# A nanobody against a Pantoea LuxR family regulator

The binder covers a patch of this LuxR family transcriptional regulator from Pantoea where helices meet a strand and neighbouring loops. The surface mixes polar helical side chains with aromatic and aliphatic ones, along with exposed backbone. All structures and binding effects described here come from computation rather than measurement.

Target sequence: MIGEDYFSWRENVEQHFQVLTAAPQLKGLLQDYIQSLGFDFFAFFIQHRVPFTRPRVYLHDTYPEAWIKRYKERNYYAIDPVLQRCLRAGKGVEWTPELFCSAKEMWQEAGNFGLLSGFSCSAMASNRAVGILSIGSHRPFITDCRQVELEVKLHFLAEQSLCLLERLNDEALMVQGNDFSQRELEILKWTAEGKTSQEISLILSISEHTVNFYQKNMKKRFNVSNKTQIACYAAAIGVI

Starting nanobody sequence: EVQLVESGGGLVQAGGSLRLSCVASGIDVEDYVLAWYRQPPGNERDWVATINRRETIYADSVKGRFTVSRDNAKNTLYLQMNSLEPEDTATYYCWDFYDNIWGQGTLVTVSS

Computed backbone of the complex, before any changes:
């Protein structure tokens, strides 16, 4: 139901998330909420924007352990159509045979581990990492006629989960090191525009040595080798 | 082509037992995720039980009274229903998770 019941539900969620003091508490709280929606399992998958070739990923879940083990063994992350849709479209995604047409073995195996229906939504963290909240059931068709309800509620739960992890500076998001000074941001922006250290020194009226010092420190902070990577990483995670 | 054909329904007294069969073609019941559903008169379909390669899972309302089994040689899924109650009256369907295919159903009526 959308309306006053939803707003009361939303306030309840905010209150319960606000009192959490440690990331492990998130798992129990999410499980309680998805069970109240009639679902049995959840997975909260976080994919970062960098490194570009092998982005960092994190997973919190209550899925059957054997399914998670199988998922990793088969590298289903690479072909999972739920992840592909949520990372690209940002809309709610119902799990259907049609969705899994490119991953039929994955669909069959998910069913063999008791994941017969589900729904997924995504939200974005301040560092542009994408959090995908998936909920699943051992009952088929539990999502019928609930697409709007689930999309709204799961998106909000995903947002609250990301906000909590940011507030706690949890390793799953680890946004600490994105707090750049005004001078660092200026140098990052001119570096991204392709200016040389000498050109930046003239633009900002500082020595070229000072520019090089800032750029060296930022290479260390991003754990990267050159100016191109500094600029690309800063842009990808929303610093500039 | 996947086909599922249920049989074994009928009239039974409360407290009685009945075994339903679902004969499959186009799939191997040994390897597939299959389920039993029921649709009480005038109501939506309710989940009854699911069998996969690892386990059988039951709805709380039938747990302990109903048992799912399969005979791979006959390519048949069974639903053994014991201690039947009037609220078990429904048309019972089997369902193929992978292909989203239903059988035509078999009616079970439990009289008091």
């Amino acid at each position: 139901m959308i309306g006053e019941d939803y707003f009361s539900w939303r306030e309840n969620v905010e209150q319960h998330f606000q009192v959490l003091t440690a990331a492990p508490q998130l798992k129990g709280l999410l499980q309680d909420y998805i069970q109240s929606l009639g679902f049995d399992f959840f997975a909260f998958f976080i994919q970062h924007r960098v490194p570009f070739t092998r982005p960092r990923v994190y997973l919190h879940d209550t899925y059957p352990e054997a399914w998670i083990k199988r998922y990793k063994e088969r590298n289903y992350y690479a072909i999972d159509p739920v992840l592909q849709r949520c990372l690209r479209a940002g809309k709610g995604v119902e799990w259907t045979p049609e969705l899994f047409c490119s991953a039929k073995e994955m669909w069959q195996e998910a069913g063999n581990f008791g994941l017969l229906s589900g729904f997924s939504c995504s939200a974005m963290a301040s560092n542009r990492a994408v959090g995908i909240l998936s909920i699943g059931s051992h009952r088929p068709f539990i999502t019928d006629c609930r697409q709007v309800e689930l999309e709204v509620k799961l998106h909000f739960l995903a947002e609250q989960s990301l906000c909590l992890l940011e507030r706690l500076n949890d390793e799953a998001l680890m946004v600490q090191g994105n707090d750049f000074s005004q001078r660092e941001l200026e140098i990052l922006k001119w570096t991204a525009e392709g200016k040389t250290s000498q050109e930046i020194s003239l633009i900002l009226s500082i020595s070229e040595h000072t520019v090089n010092f800032y750029q060296k420190n930022m290479k260390k902070r991003f754990n990267v080798s050159n100016k191109t990577q500094i600029a690309c990483y800063a842009a990808a995670i929303g610093v500039i | 082509e996947v086909q599922l054909v249920e049989s074994g329904g009928g009239l039974v007294q409360a407290g009685g037992s009945l075994r339903l069969s679902c004969v499959a073609s186009g799939i191997d019941v040994e390897d597939y995720v299959l389920a039993w559903y029921r649709q009480p008169p005038g109501n939506e379909r309710d989940w009854v039980a699911t069998i996969n390669r690892r386990e059988t899972i039951y709805a709380d309302s039938v747990k302990g009274r109903f048992t799912v089994s399969r005979d791979n040689a006959k390519n048949t899924l069974y639903l053994q229903m014991n201690s039947l109650e009037p609220e078990d009256t429904a048309t019972y369907y089997c369902w193929d998770f992978y292909d989203n295919i239903w059988g035509q159903g078999t009616l079970v009526t439990v009289s008091s």

Residues are numbered sequentially along each chain, without an antibody numbering scheme. At the start, the binder's CDR3 lies against the target's Lys104, Trp107, Gln108, Gly111 and Leu116. CDR1 and CDR2 gather around the target's Asn112, and framework residues reach the target loop from His138 to Phe141.

## Trial 1: D31Y/N52Y

By the model's reckoning, the D31Y/N52Y variant binds more weakly than the starting design. Beforehand, the binder's Asp31 in CDR1 only grazes the target's Gln108 and Asn112, while Asn52 in CDR2 rests against that same Asn112. The variant has no reliable pose. Two large rings may crowd this part of the helix, though neither can be singled out.

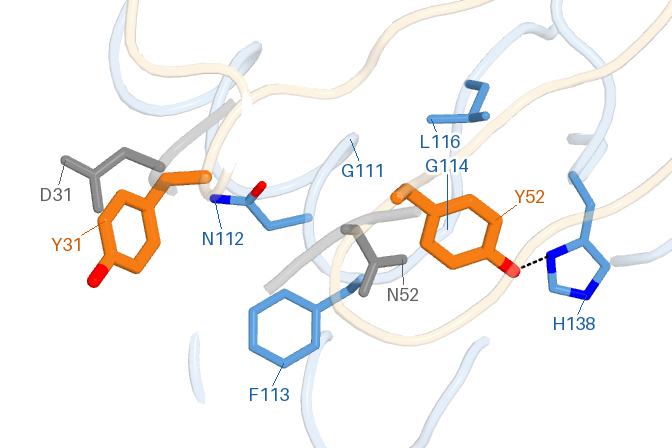
D31Y/N52Y near the target's Gly111, Asn112 and Phe113, with old side chains in gray, new ones in orange and target residues in blue. These views use one predicted model apiece and draw its polar contacts as dashes; the text goes by what most predictions agree on, which may be fewer bonds.

## Trial 2: F97Y/Y98V

F97Y/Y98V, in CDR3, is a predicted gain for binding. The binder's Phe97 lies against the target's Trp107, Gly111 and Leu116. Tyr97 keeps that packing and adds hydrogen bonds to the backbone of Trp107 and Leu115. Next door, the binder's Tyr98 spans the target's Lys104, Trp107 and Gln108, whereas Val98 touches only Gln108.

Elsewhere, the binder's Asp99 gains a salt bridge with the target's Lys104, its Arg53 backbone bonds to Asn112, and its Asn100 meets the target's Pro97, although its Val33 leaves Leu116. The new polar contacts plausibly outweigh the lost packing, but the credit belongs to the pair. Both substitutions are carried forward.

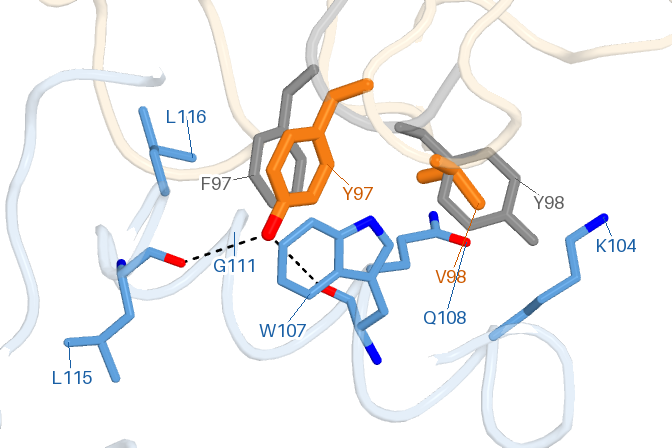
F97Y/Y98V beside the target's Lys104, Trp107, Gln108, Leu115 and Leu116.

## Trial 3: Y97I/V98Y

Introducing Y97I/V98Y sharply lowers predicted affinity relative to the best design so far. The binder loses the ring and hydroxyl that Tyr97 presents to the target's Trp107 and Leu116 region, and regains bulk beside Gln108. No convincing pose emerges. A branched isoleucine may fill the site poorly, but the returning tyrosine at 98 could also be responsible.

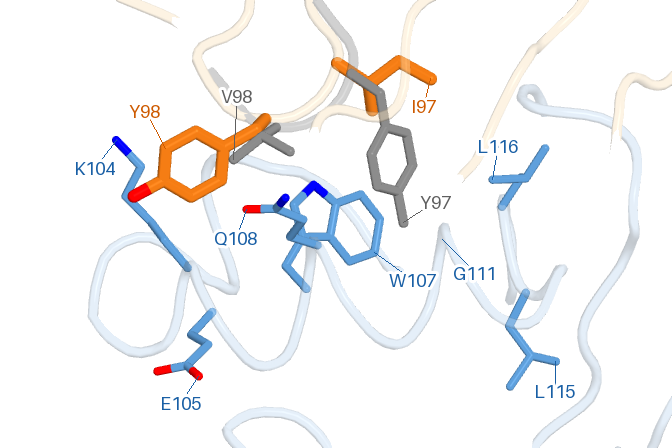
Y97I/V98Y laid onto the earlier design's pose, with the target's Lys104, Trp107, Gln108 and Leu116.

## Trial 4: V98L

V98L is likely a setback. The longer leucine keeps valine's contact with the target's Gln108 and also reaches Trp107, but the binder's Asn100 loses a hydrogen bond to the target's Glu98. My inference is that the larger side chain nudges CDR3, and the added packing does not repay the cost. Val98 stays.

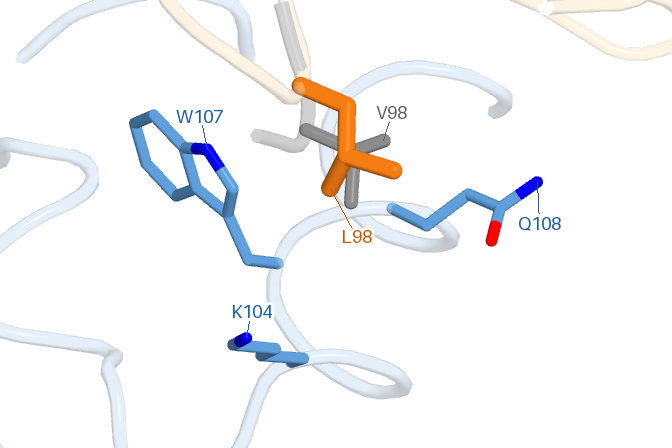
V98L against the target's Lys104, Trp107 and Gln108.

## Trial 5: Y32G/Y97M

The Y32G/Y97M variant is modelled as a weaker binder than the best design so far. In CDR1, Tyr32 leans on the target's Gln108, and glycine leaves only a glancing contact there and at Asn112. The binder's Met97 preserves the packing on the target's Trp107, Gly111 and Leu116, and its backbone still bonds to Trp107, but the bonds made by the tyrosine hydroxyl disappear. Either loss could matter, as could the added flexibility of both residues.

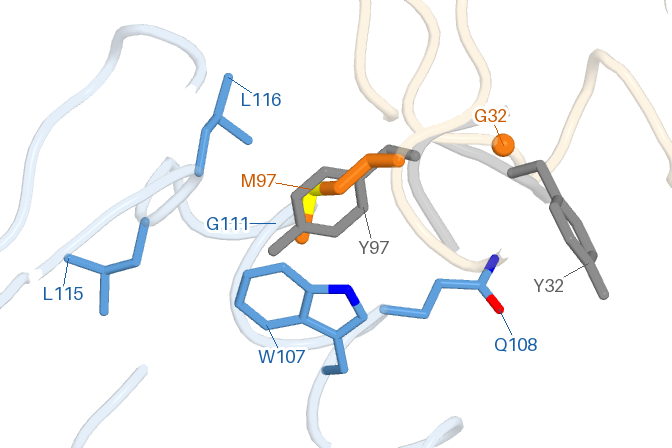
Y32G/Y97M with the target's Trp107, Gln108, Gly111, Leu115 and Leu116.

## Trial 6: T50L

T50L is a large computed gain for binding. In CDR2, Thr50 touches the target's Leu116, while leucine reaches both Leu116 and Pro140. The binder's Trp47 gives up its contact with the target's Arg139, evidently at a tolerable cost.

Here the effect belongs to a single substitution. Replacing a short, partly polar side chain with a longer hydrocarbon probably fills the space between two nonpolar target residues and shields them from water. Leu50 is carried forward.

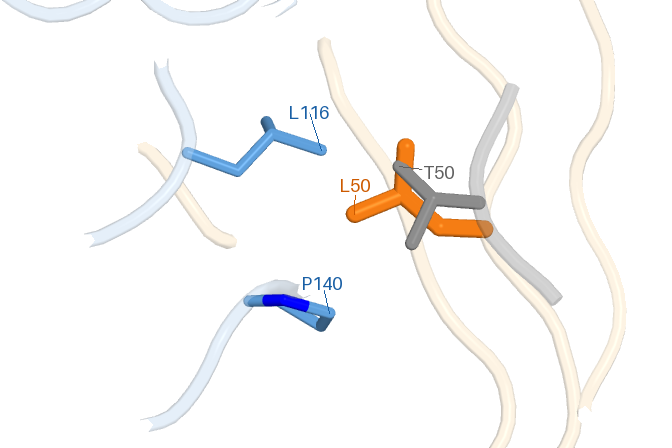
T50L beside the target's Leu116 and Pro140.

## Trial 7: W95F/Y97D

Introducing W95F/Y97D into CDR3 greatly reduces predicted affinity, and the complex cannot be placed with confidence. In the best design so far, the binder's Trp95 only brushes the target's Pro97 and Pro140. Its Tyr97 packs against Trp107, Gly111 and Leu116, and its side chain now bonds to the Leu116 backbone. Burying a short, charged aspartate there would probably be expensive, although shrinking Trp95 might also unsettle the loop.

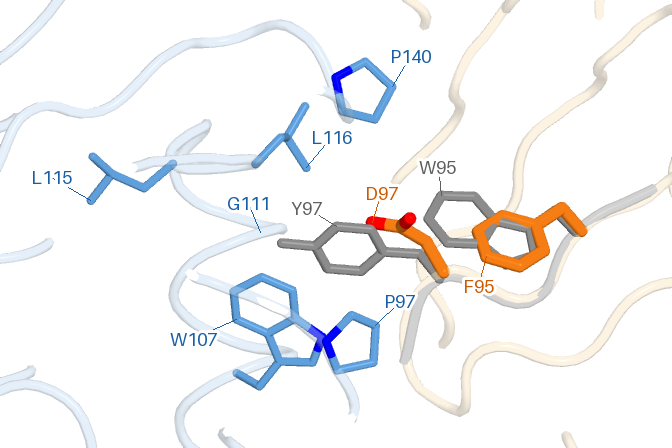
W95F/Y97D laid onto the earlier design's pose, with the target's Pro97, Trp107, Leu116 and Pro140.

## Trial 8: N52E/N100T

N52E/N100T is likely a major setback. The binder's Asn52 hydrogen-bonds to the backbone of the target's Gly111 and rests on Asn112, while its Asn100 in CDR3 touches the target's Pro97. The variant yields no trustworthy pose. Glutamate is longer than asparagine and cannot ordinarily donate a hydrogen bond to a backbone carbonyl, which offers one explanation, but the threonine's share is unknown.

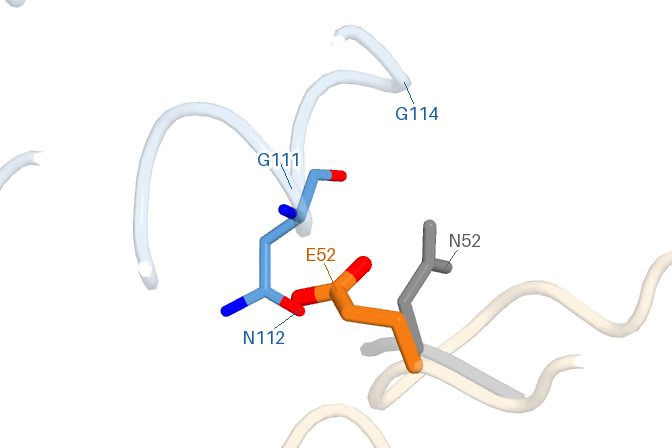
N52E laid onto the earlier design's pose, near the target's Gly111, Asn112 and Gly114.

## Trial 9: Y32T/V98P

By the model's estimate, the Y32T/V98P variant binds far more weakly than the best design so far. The binder's Tyr32 and Val98 both pack against the target's Gln108, and with both replaced the pose becomes uncertain. Threonine has much less reach than tyrosine, while proline restricts the backbone and removes its amide hydrogen. Either could undermine the fit to this helix.

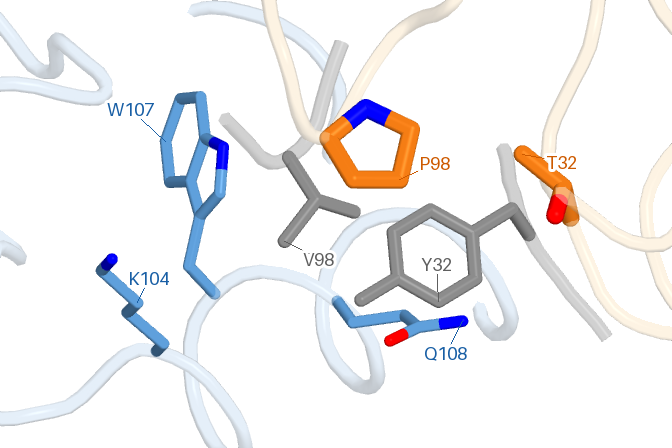
Y32T/V98P with the target's Lys104, Trp107 and Gln108.

## Trial 10: R54Y/Y97W

R54Y/Y97W is a gain in predicted binding. In CDR2, Arg54 bonds to the backbone of the target's Asn112 and touches Phe113; Tyr54 gives up the bond and packs against both residues. The binder's Trp97 retains the packing on the target's Trp107, Gly111 and Leu116, and the hydrogen bond to the Leu116 backbone, presumably through its indole nitrogen.

The backbone bond to the target's Trp107 now comes from the binder's Val98, which also reaches Lys104. The binder's Asn52 adds a bond to the Asn112 backbone. Broad rings may seat both loops more snugly, though their contributions cannot be separated. Both are carried forward.

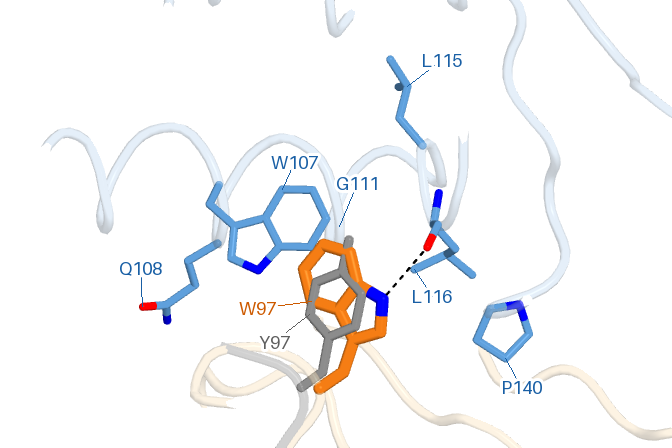
Y97W among the target's Trp107, Gly111, Leu115, Leu116 and Pro140.

## Trial 11: Y54F/N100I

Introducing Y54F/N100I causes a steep fall in computed affinity. Phe54 packs on the target's Asn112 and Phe113 just as tyrosine does. The binder's Ile100 touches the target's Pro97 and Glu98, but cannot supply asparagine's hydrogen bond to that glutamate.

Further away, the binder's Asn52 and Trp97 lose their bonds to the backbone of the target's Asn112 and Leu116, respectively, and its Val33 leaves Asn112. Removing these polar groups seems to shift the wider interface, although the contacts do not show which substitution is responsible.

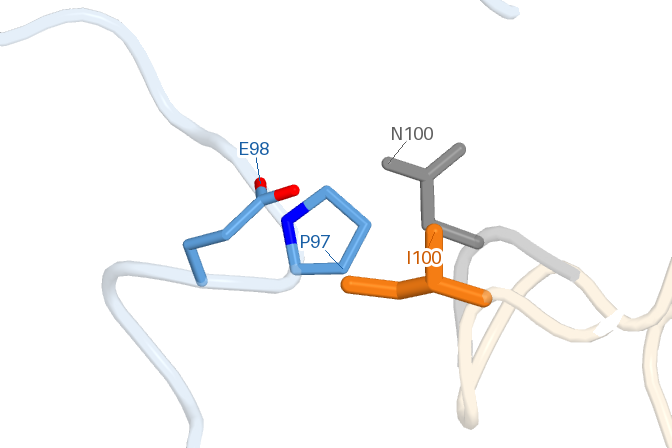
N100I beside the target's Pro97 and Glu98.

## Trial 12: W97F/V98Y

W97F/V98Y is likely a severe setback, with no dependable pose. Phenylalanine lacks the donor with which the binder's Trp97 bonds to the target's Leu116 backbone. Tyrosine adds bulk where the binder's Val98 fits against Lys104 and Gln108. This restores the starting pair, which did have a pose in its original setting, so the contacts alone do not explain so large a drop.

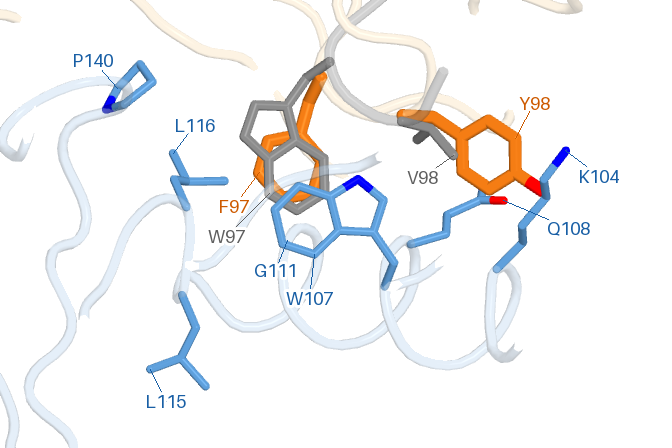
W97F/V98Y with the target's Lys104, Trp107, Gln108 and Leu116.

## Trial 13: Y32S/Y54M

In the model, the Y32S/Y54M variant is a weaker binder than the best design so far. The binder's Tyr32 now hydrogen-bonds to the target's Lys104 as well as packing on Gln108; serine does neither and only skims Asn112. Met54 keeps the tyrosine's contacts with the target's Asn112 and Phe113.

The binder's Asn52 also loses its bond to the Asn112 backbone, and its Val98 leaves Lys104. The short serine is the more obvious suspect, but methionine may contribute.

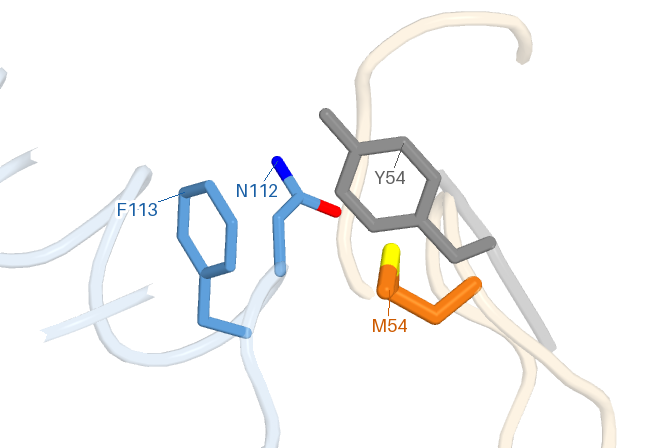
Y54M against the target's Asn112 and Phe113.

## Trial 14: Y32S/N52S

Y32S/N52S is a heavy predicted loss for binding. Ser32 again forfeits the bond to the target's Lys104 and hardly reaches Gln108. The binder's Ser52 still touches the target's Asn112 but loses asparagine's bonds to the backbone of Gly111 and Asn112. The drop exceeds that with Y32S/Y54M, suggesting that the reach of the Asn52 amide matters, though N52S is not tested alone.

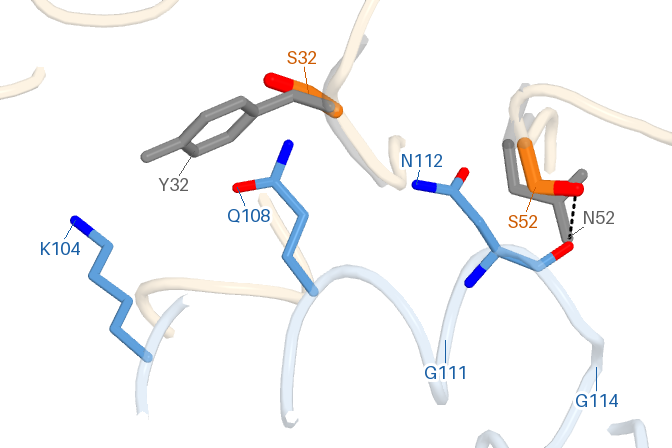
Y32S/N52S near the target's Lys104, Gln108, Gly111 and Asn112.

## The best design overall

The best design is the one from trial 10, carrying T50L/R54Y/F97W/Y98V relative to the start. It is predicted to bind far better than the starting nanobody, and its modelled interface is confident.

Final sequence: EVQLVESGGGLVQAGGSLRLSCVASGIDVEDYVLAWYRQPPGNERDWVALINRYETIYADSVKGRFTVSRDNAKNTLYLQMNSLEPEDTATYYCWDWVDNIWGQGTLVTVSS

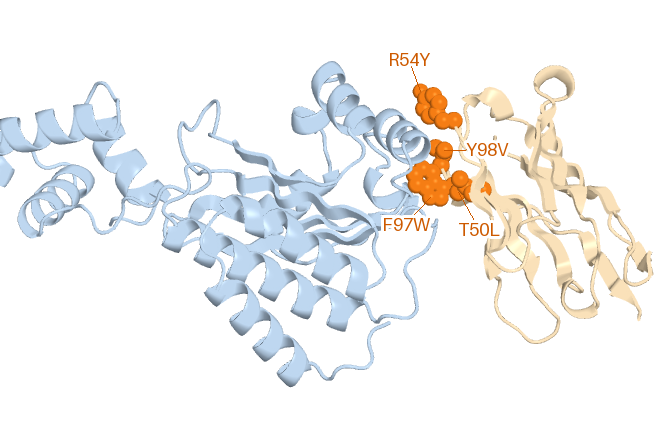
The whole final complex, with the target in pale blue, the binder in pale orange and the T50L/R54Y/F97W/Y98V side chains as orange spheres.

## What this target wants from a binder

The predictions favor nonpolar packing around the target's Leu116, combined with hydrogen bonds to the nearby backbone. The clearest evidence is for leucine at binder position 50, spanning the target's Leu116 and Pro140. At binder position 97, they favor an aromatic ring with a hydrogen-bond donor, tryptophan or tyrosine, lying against the target's Trp107, Gly111 and Leu116. Position 98 does best with a compact valine, and even leucine is less favorable.

Around this core, the favored binder keeps Tyr32 against the target's Lys104 and Gln108, Asn52 bonded to the Gly111 and Asn112 backbone, and Tyr54 over Asn112 and Phe113. Its Asp99 pairs with the target's Lys104, and its Asn100 bonds to the target's Glu98. These preferences are less certain, since they rest on paired substitutions or on contacts alone.

With the same caution about pairs, the predictions argue against shrinking binder residue 32, replacing the amides at 52 and 100, putting a charged or aliphatic side chain at 97, or placing tyrosine or proline at 98.